How do you grip a surface on which acidic side chains sit right beside greasy ones? A binder has to cover the hydrocarbon without leaving those charges stranded. That was the problem posed to a nanobody by a largely helical site on a bacterial coronafacic acid synthetase. Every structure and binding verdict here came from computed models, not measurement.

The target sequence was MTTKTEIAERVKGMLVDDLFLADTAEEIGDDAELGTELGMDSVGFVELATIVGEVFEISVSDTDIGQGHFATVRSLTDFIHARLAEKAAPTAVSA

The starting nanobody was QVQLVESGGGLVQAGGSLRLSCAASGSGFRILIMGWYRQAPGKQREVVATSSIGGITRYADSVKGRFTISRDNDKNTVDLQMNNLKPEDTADYYCRAAVSDRRGTLHAYWGQGTQVTVSS

Structure prediction before any mutation:
């Protein structure tokens, strides 16, 4: 079971290592705006979305970006956690 | 599906140059970002350079000023010109494409990799 803490740590790692938005993960606050405060542009949001989709094996769309799920580390962590929970949920009820 | 084919790797002496090329093929997708990643033995894969369909480029600090990414949107190719190569540039180099399908779902595709070895 992937916890929100683990998800947030991995997301911050992506912001440092793949997107170059900060020098260290520790300087990224969970509630900092990725666009307006950290300077992520539209290209960066697409790149992050594809990395998130790969790393967590979830489906991510341009609509998810537009709905604000990628606004902060906290909102993105909540989004990923919810998608992982949906992926793990039982889908069949025995009749 | 998108297929990526890399070429241009090889053995070169320190201070030398190589040019990597990656060609993307496939239909039903809009290729938004193409780029190069590398993985040295025993290390995690790292981004080297990326280029968007709109011409925005990014580089890892370790390669700035030495590597140049260029993209041809008509041919769906991305090239990486690597100058002043150093032994620490030795790695498998992978092409990656970030794409959108017709539903707006975002995907990433990877090539098989091409080996670059820089001898001292």
């Amino acid at each position: 079971m992937t916890t929100k803490t683990e998800i947030a740590e991995r997301v911050k790692g992506m912001l440092v290592d793949d997107l170059f938005l900060a020098d260290t993960a520790e300087e990224i606050g969970d509630d900092a705006e990725l666009g307006t405060e950290l300077g992520m542009d539209s290209v960066g949001f697409v790149e992050l979305a594809t990395i998130v989709g790969e790393v967590f094996e979830i489906s991510v769309s341009d609509t998810d970006i537009g709905q604000g799920h990628f606004a902060t580390v906290r909102s993105l962590t909540d989004f990923i956690h919810a998608r992982l929970a949906e992926k793990a949920a039982p889908t069949a009820v025995s009749a | 599906q998108v297929q990526l084919v890399e070429s241009g790797g090889g053995l070169v002496q320190a201070g030398g140059s190589l040019r990597l090329s990656c060609a993307a093929s496939g239909s039903g997708f809009r290729i938004l970002i193409m780029g190069w990643y590398r993985q040295a033995p025993g290390k995690q894969r790292e981004v080297v350079a990326t280029s968007s369909i709109g011409g925005i480029t990014r580089y890892a600090d370790s390669v700035k000023g030495r590597f140049t990414i260029s993209r041809d949107n008509d041919k769906n190719t991305v090239d990486l010109q690597m100058n002043n190569l150093k032994p620490e540039d030795t790695a498998d180099y992978y092409c990656r494409a970030a794409v959108s399908d017709r539903r707006g779902t975002l995907h990433a595709y990877w090539g098989q990799g091409t080996q670059v070895t820089v001898s001292s």

Numbering runs sequentially along each chain, not by an antibody scheme. At the outset, the binder's CDR1 and CDR2 covered the target's Val43 and Val46, while CDR3 reached Glu47, Thr50, Glu54 and the stretch from Val60 to Asp62. Each design was compared with the best so far, which I'll call the parent sequence.

We began in CDR3. Predicted binding after G104L deteriorated sharply. Leucine kept glycine's backbone hydrogen bond to the target's Asp62 but added no packing, and the binder's framework Val47 lost touch with target Asp18. Perhaps the loop needed glycine's conformational freedom.

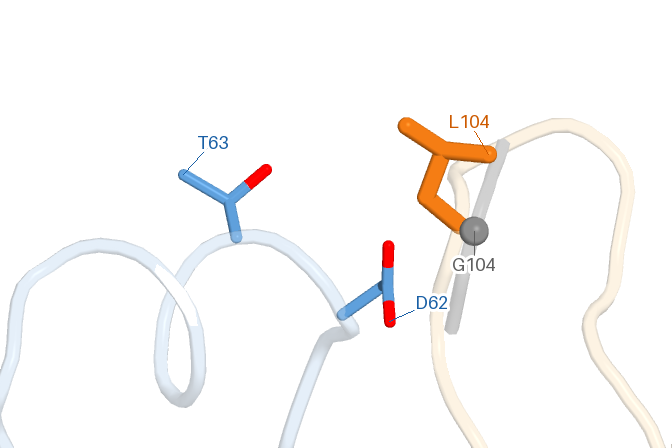
G104L near target Asp62 and Thr63, with the old side chain gray, the new orange and target residues blue, as in all the close-ups. Dashes in these pictures mark polar contacts in a single prediction; the description keeps to bonds found in a majority of the models.

R96H, also in CDR3, greatly weakened modelled binding. Arginine had formed salt bridges with the target's Glu47 and Glu54 and a hydrogen bond with Thr50. With histidine, no reliable pose emerged. A shorter, mostly neutral side chain presumably could not serve both carboxylates.

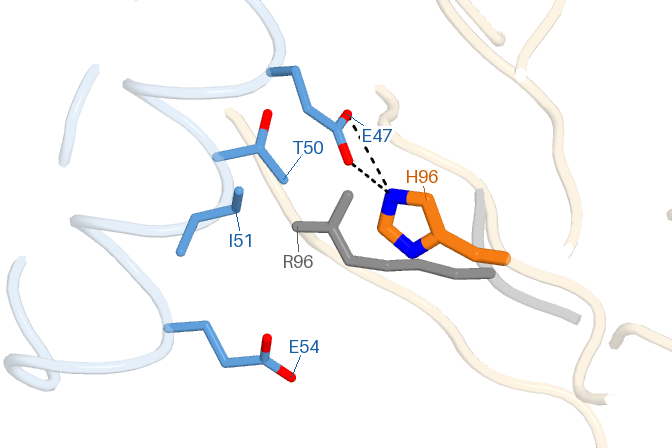
R96H with target Glu47, Thr50, Ile51 and Glu54.

After H107G, the binder was expected to bind far more loosely. Both residues at this CDR3 position only grazed the target's Thr50, and binder Val47 again left target Asp18. The contacts hardly explain so large a drop.

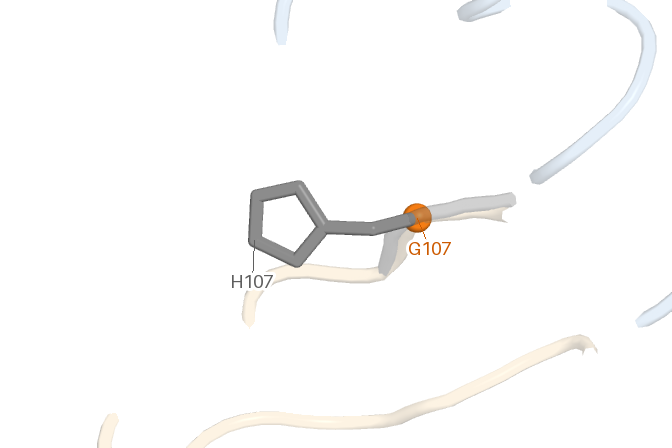
H107G, with no target residue near enough to draw.

Next came A98L with L106F, both in CDR3, and predicted binding deteriorated badly. Leu98 added the target's Glu47 to alanine's contact with Thr50, and Phe106 spread from Ser61 onto Val46, Ala49, Thr50, Asp62 and Ile65. But Glu47 lost its bonds to the binder's Tyr37 and Arg96, pairing with Arg58 instead. The extra packing may have disrupted that polar network.

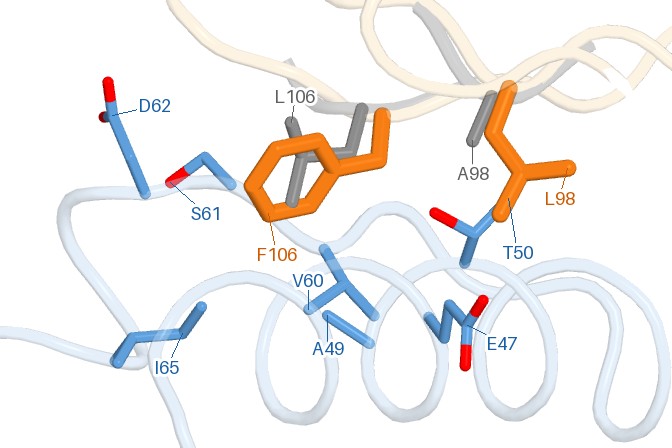
A98L and L106F with target Glu47, Ala49, Thr50, Val60, Ser61, Asp62 and Ile65.

Combining I33V in CDR1 with R96K weakened modelled binding substantially. Valine still covered the target's Val43 and Val46 but fell short of Glu47. Lysine bridged to Glu47 alone, giving up Glu54 and Thr50. Arginine's broad guanidinium group probably mattered, though the two substitutions were not separated.

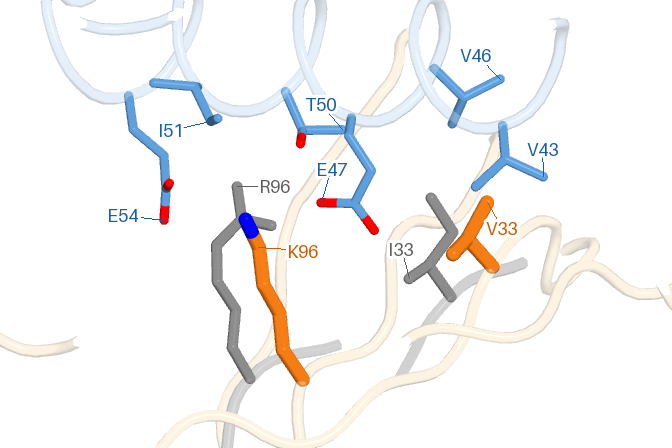
I33V and R96K with target Val43, Val46, Glu47, Thr50, Ile51 and Glu54.

With L106S, the binder was predicted to hold much more loosely. Leucine had rested against the target's Ser61 and hydrogen-bonded, backbone to backbone, with Val60. The serine design had no dependable pose, suggesting that this pairing needed hydrophobic support.

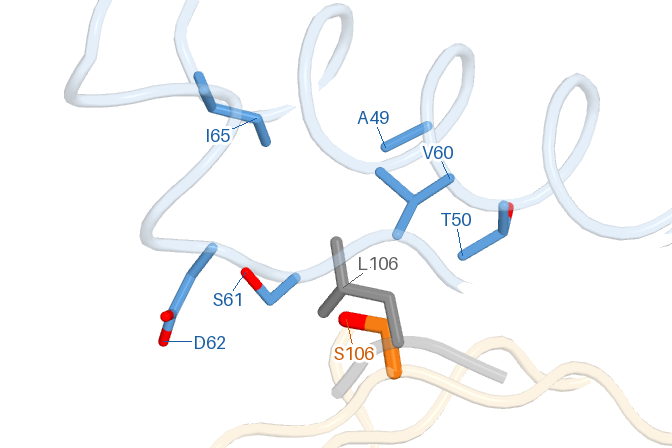
L106S, overlaid on the parent's pose, with target Ala49, Thr50, Val60, Ser61, Asp62 and Ile65.

Computed binding after L32F in CDR1 and S52V in CDR2 deteriorated steeply. The larger residues touched the same target partners, Val46 and Val43 respectively. Meanwhile binder Ile33 lost Val46, Ile56 lost Val43, and Val47 lost Asp18. Added bulk may have displaced its neighbours.

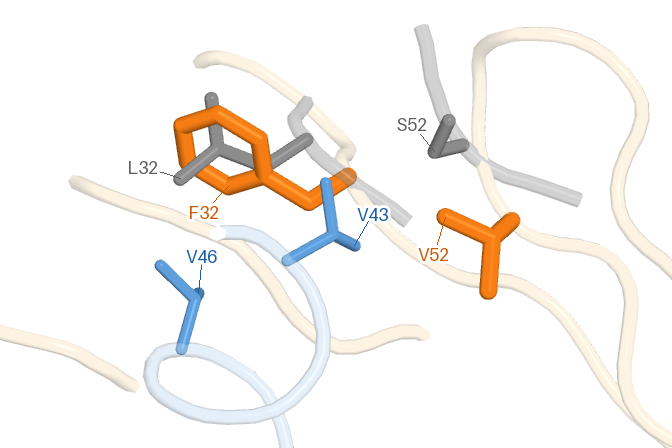
L32F and S52V with target Val43 and Val46.

A98L together with G104E severely weakened predicted binding. Ala98 had sat against the target's Thr50 and Gly104 had bonded to Asp62, but this design yielded no trustworthy pose. Crowding at 98, a stiffer loop or an acid beside Asp62 could each have contributed.

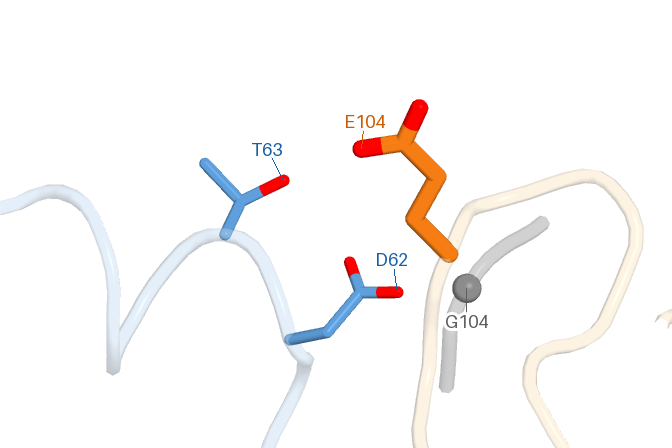
G104E with target Asp62 and Thr63.

After I56Y in CDR2, the binder was expected to bind more loosely. Tyrosine lay against the target's Val43 just as isoleucine had. The ring found no new partner, and the contacts leave the decline unexplained.

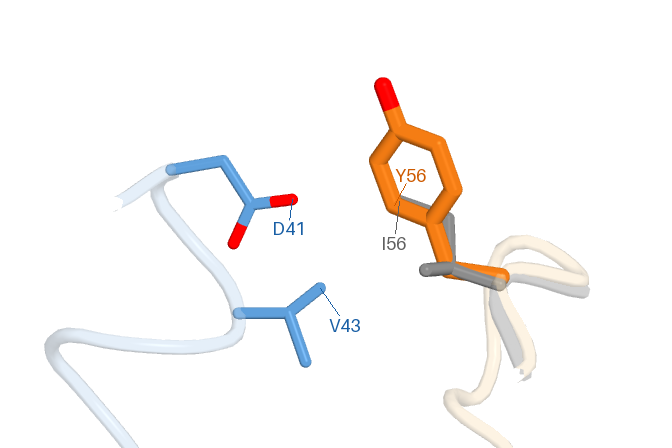
I56Y with target Asp41 and Val43.

Predicted binding after L32N and T105I improved. Asn32 kept leucine's contact with the target's Val46. In CDR3, threonine had only skimmed target residues 59 to 61, whereas isoleucine settled against Ser61, and neighbouring Leu106 gained Thr50. Binder Ile33 lost Val46 and Val47 lost Asp18, so neither contact seemed essential. A snugger CDR3 might explain the gain, but neither substitution was tested alone. This became the parent sequence.

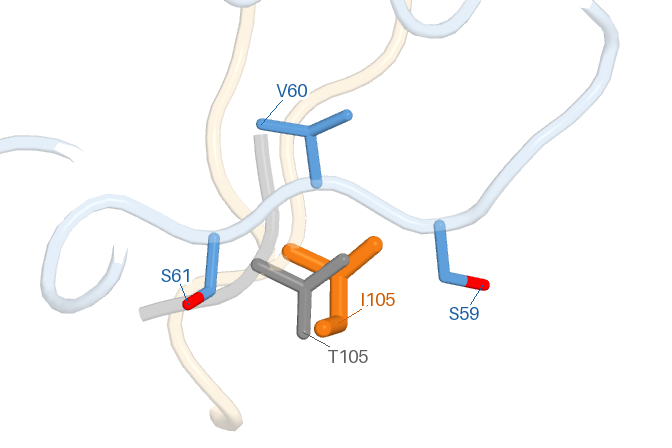
T105I with target Ser59, Val60 and Ser61.

L106F on that parent strengthened modelled binding. Leucine had contacted the target's Ala49, Thr50 and Ser61. Phenylalanine kept those and the backbone bond to Val60, adding packing against Val46, Val60, Asp62 and Ile65. The ring apparently filled this largely hydrophobic pocket better, and it was carried forward. That points to A98L as the earlier pairing's problem, although the parents differed.

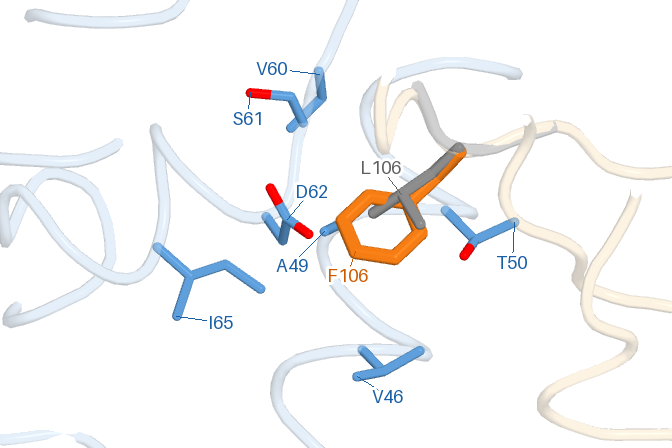
L106F with target Val46, Ala49, Thr50, Val60, Ser61, Asp62 and Ile65.

With I53R and F106L, the binder was predicted to bind less tightly. Neither residue at CDR2 position 53 made lasting contact. Leu106 surrendered the ring's extra packing, although Ile105 picked up target Ser61. Undoing the previous gain was probably enough to explain the loss.

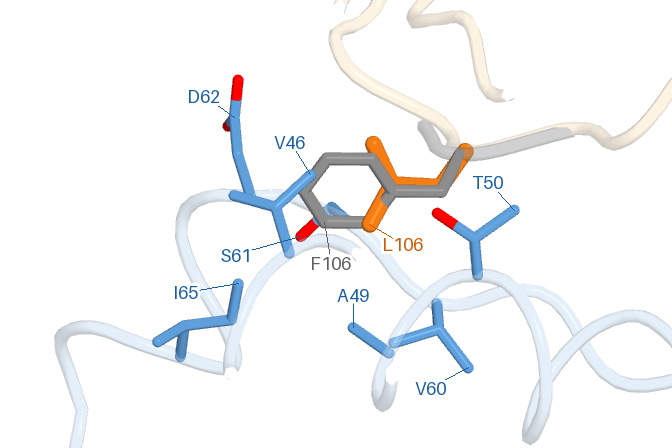
F106L with target Val46, Ala49, Thr50, Val60, Ser61, Asp62 and Ile65.

Computed binding after H107D and A108D deteriorated drastically. In the parent's CDR3, His107 had brushed the target's Thr50 and Ala108 had rested on Glu54. With two aspartates, no convincing pose was found, plausibly because they brought negative charge toward that glutamate.

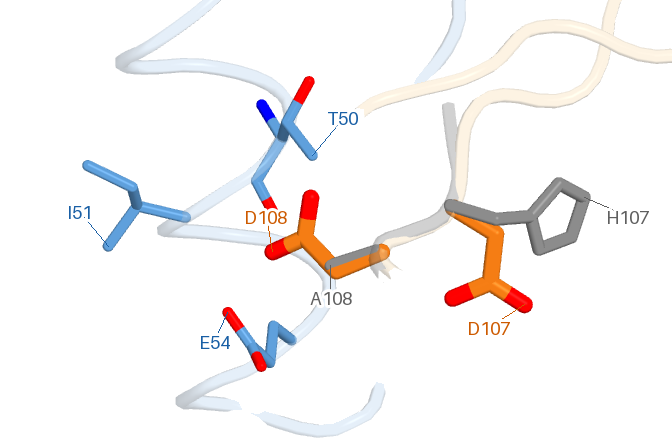
H107D and A108D, overlaid on the parent's pose, with target Thr50, Ile51 and Glu54.

S52E with Y59D, both in CDR2, weakened predicted binding. Glu52 touched the target's Val43 as serine had, and Asp59, like tyrosine, scarcely reached Phe20. Binder Ile56 lost Val43. A bulkier residue at 52, or more acid near the target's Asp41, may have been responsible.

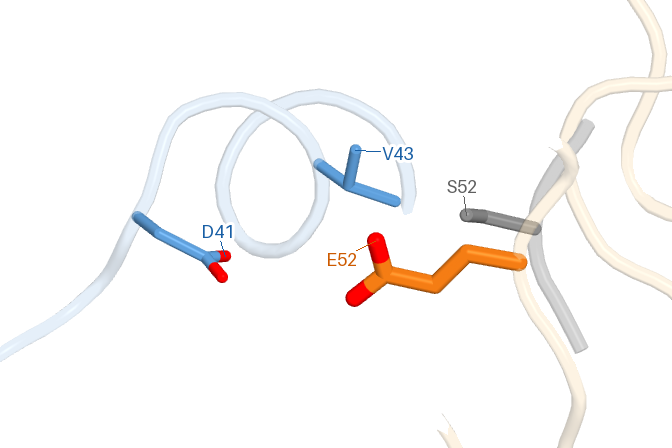
S52E with target Asp41 and Val43.

After N32I and I56S, the binder was expected to bind about as before. Ile32 kept the target's Val46, while Ser56 nearly let go of Val43. Binder Ile33 regained Val46 and Arg58 met Leu19, but Phe106 lost its packing on Val60. Either these positions were tolerant or the effects cancelled. The parent sequence stayed.

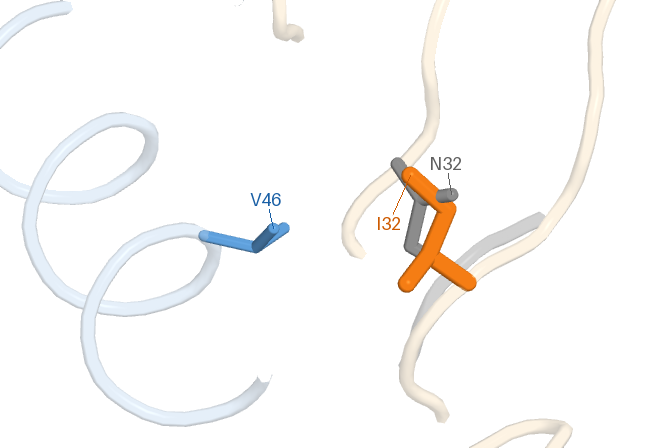
N32I with target Val46.

Modelled binding after Y59H and F106V deteriorated markedly. Histidine, like tyrosine, hardly met the target's Phe20. Valine retained Ala49, Thr50 and Val60, backbone bond included, but lost Val46, Ser61, Asp62 and Ile65. An underfilled pocket was the likelier cause.

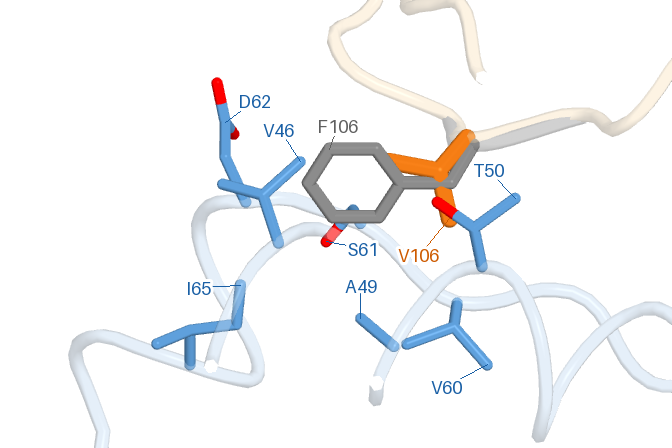
F106V with target Val46, Ala49, Thr50, Val60, Ser61, Asp62 and Ile65.

The best design therefore carried L32N, T105I and L106F. It had a confidently modelled interface and was predicted to bind far better than the starting nanobody.

Its sequence was QVQLVESGGGLVQAGGSLRLSCAASGSGFRINIMGWYRQAPGKQREVVATSSIGGITRYADSVKGRFTISRDNDKNTVDLQMNNLKPEDTADYYCRAAVSDRRGIFHAYWGQGTQVTVSS

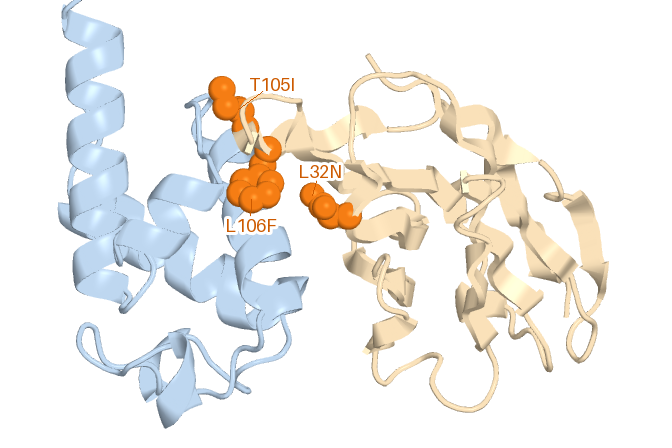
The final complex, with the target pale blue, the binder pale orange and side chains that differ from the start as orange spheres.

So what did this target want? The predictions favored a large hydrophobic ring at binder position 106, reaching the target's Val46, Ala49, Val60 and Ile65, with backbone bonds from 106 and Gly104 to target Val60 and Asp62. They favored arginine at 96, spanning target Glu47 and Glu54, with framework Tyr37 and Trp110 each hydrogen-bonding to one of those acids. Around that core, they favored keeping His107 and, less certainly, Ile33, small residues at 52, 98 and 108, and the Asn32 and Ile105 pair.

They disfavored shrinking 106, replacing Arg96 or Gly104, placing tyrosine at 56, and bringing new acids toward an already acidic surface. Extra packing looked worthwhile where it left the two target glutamates with their partners.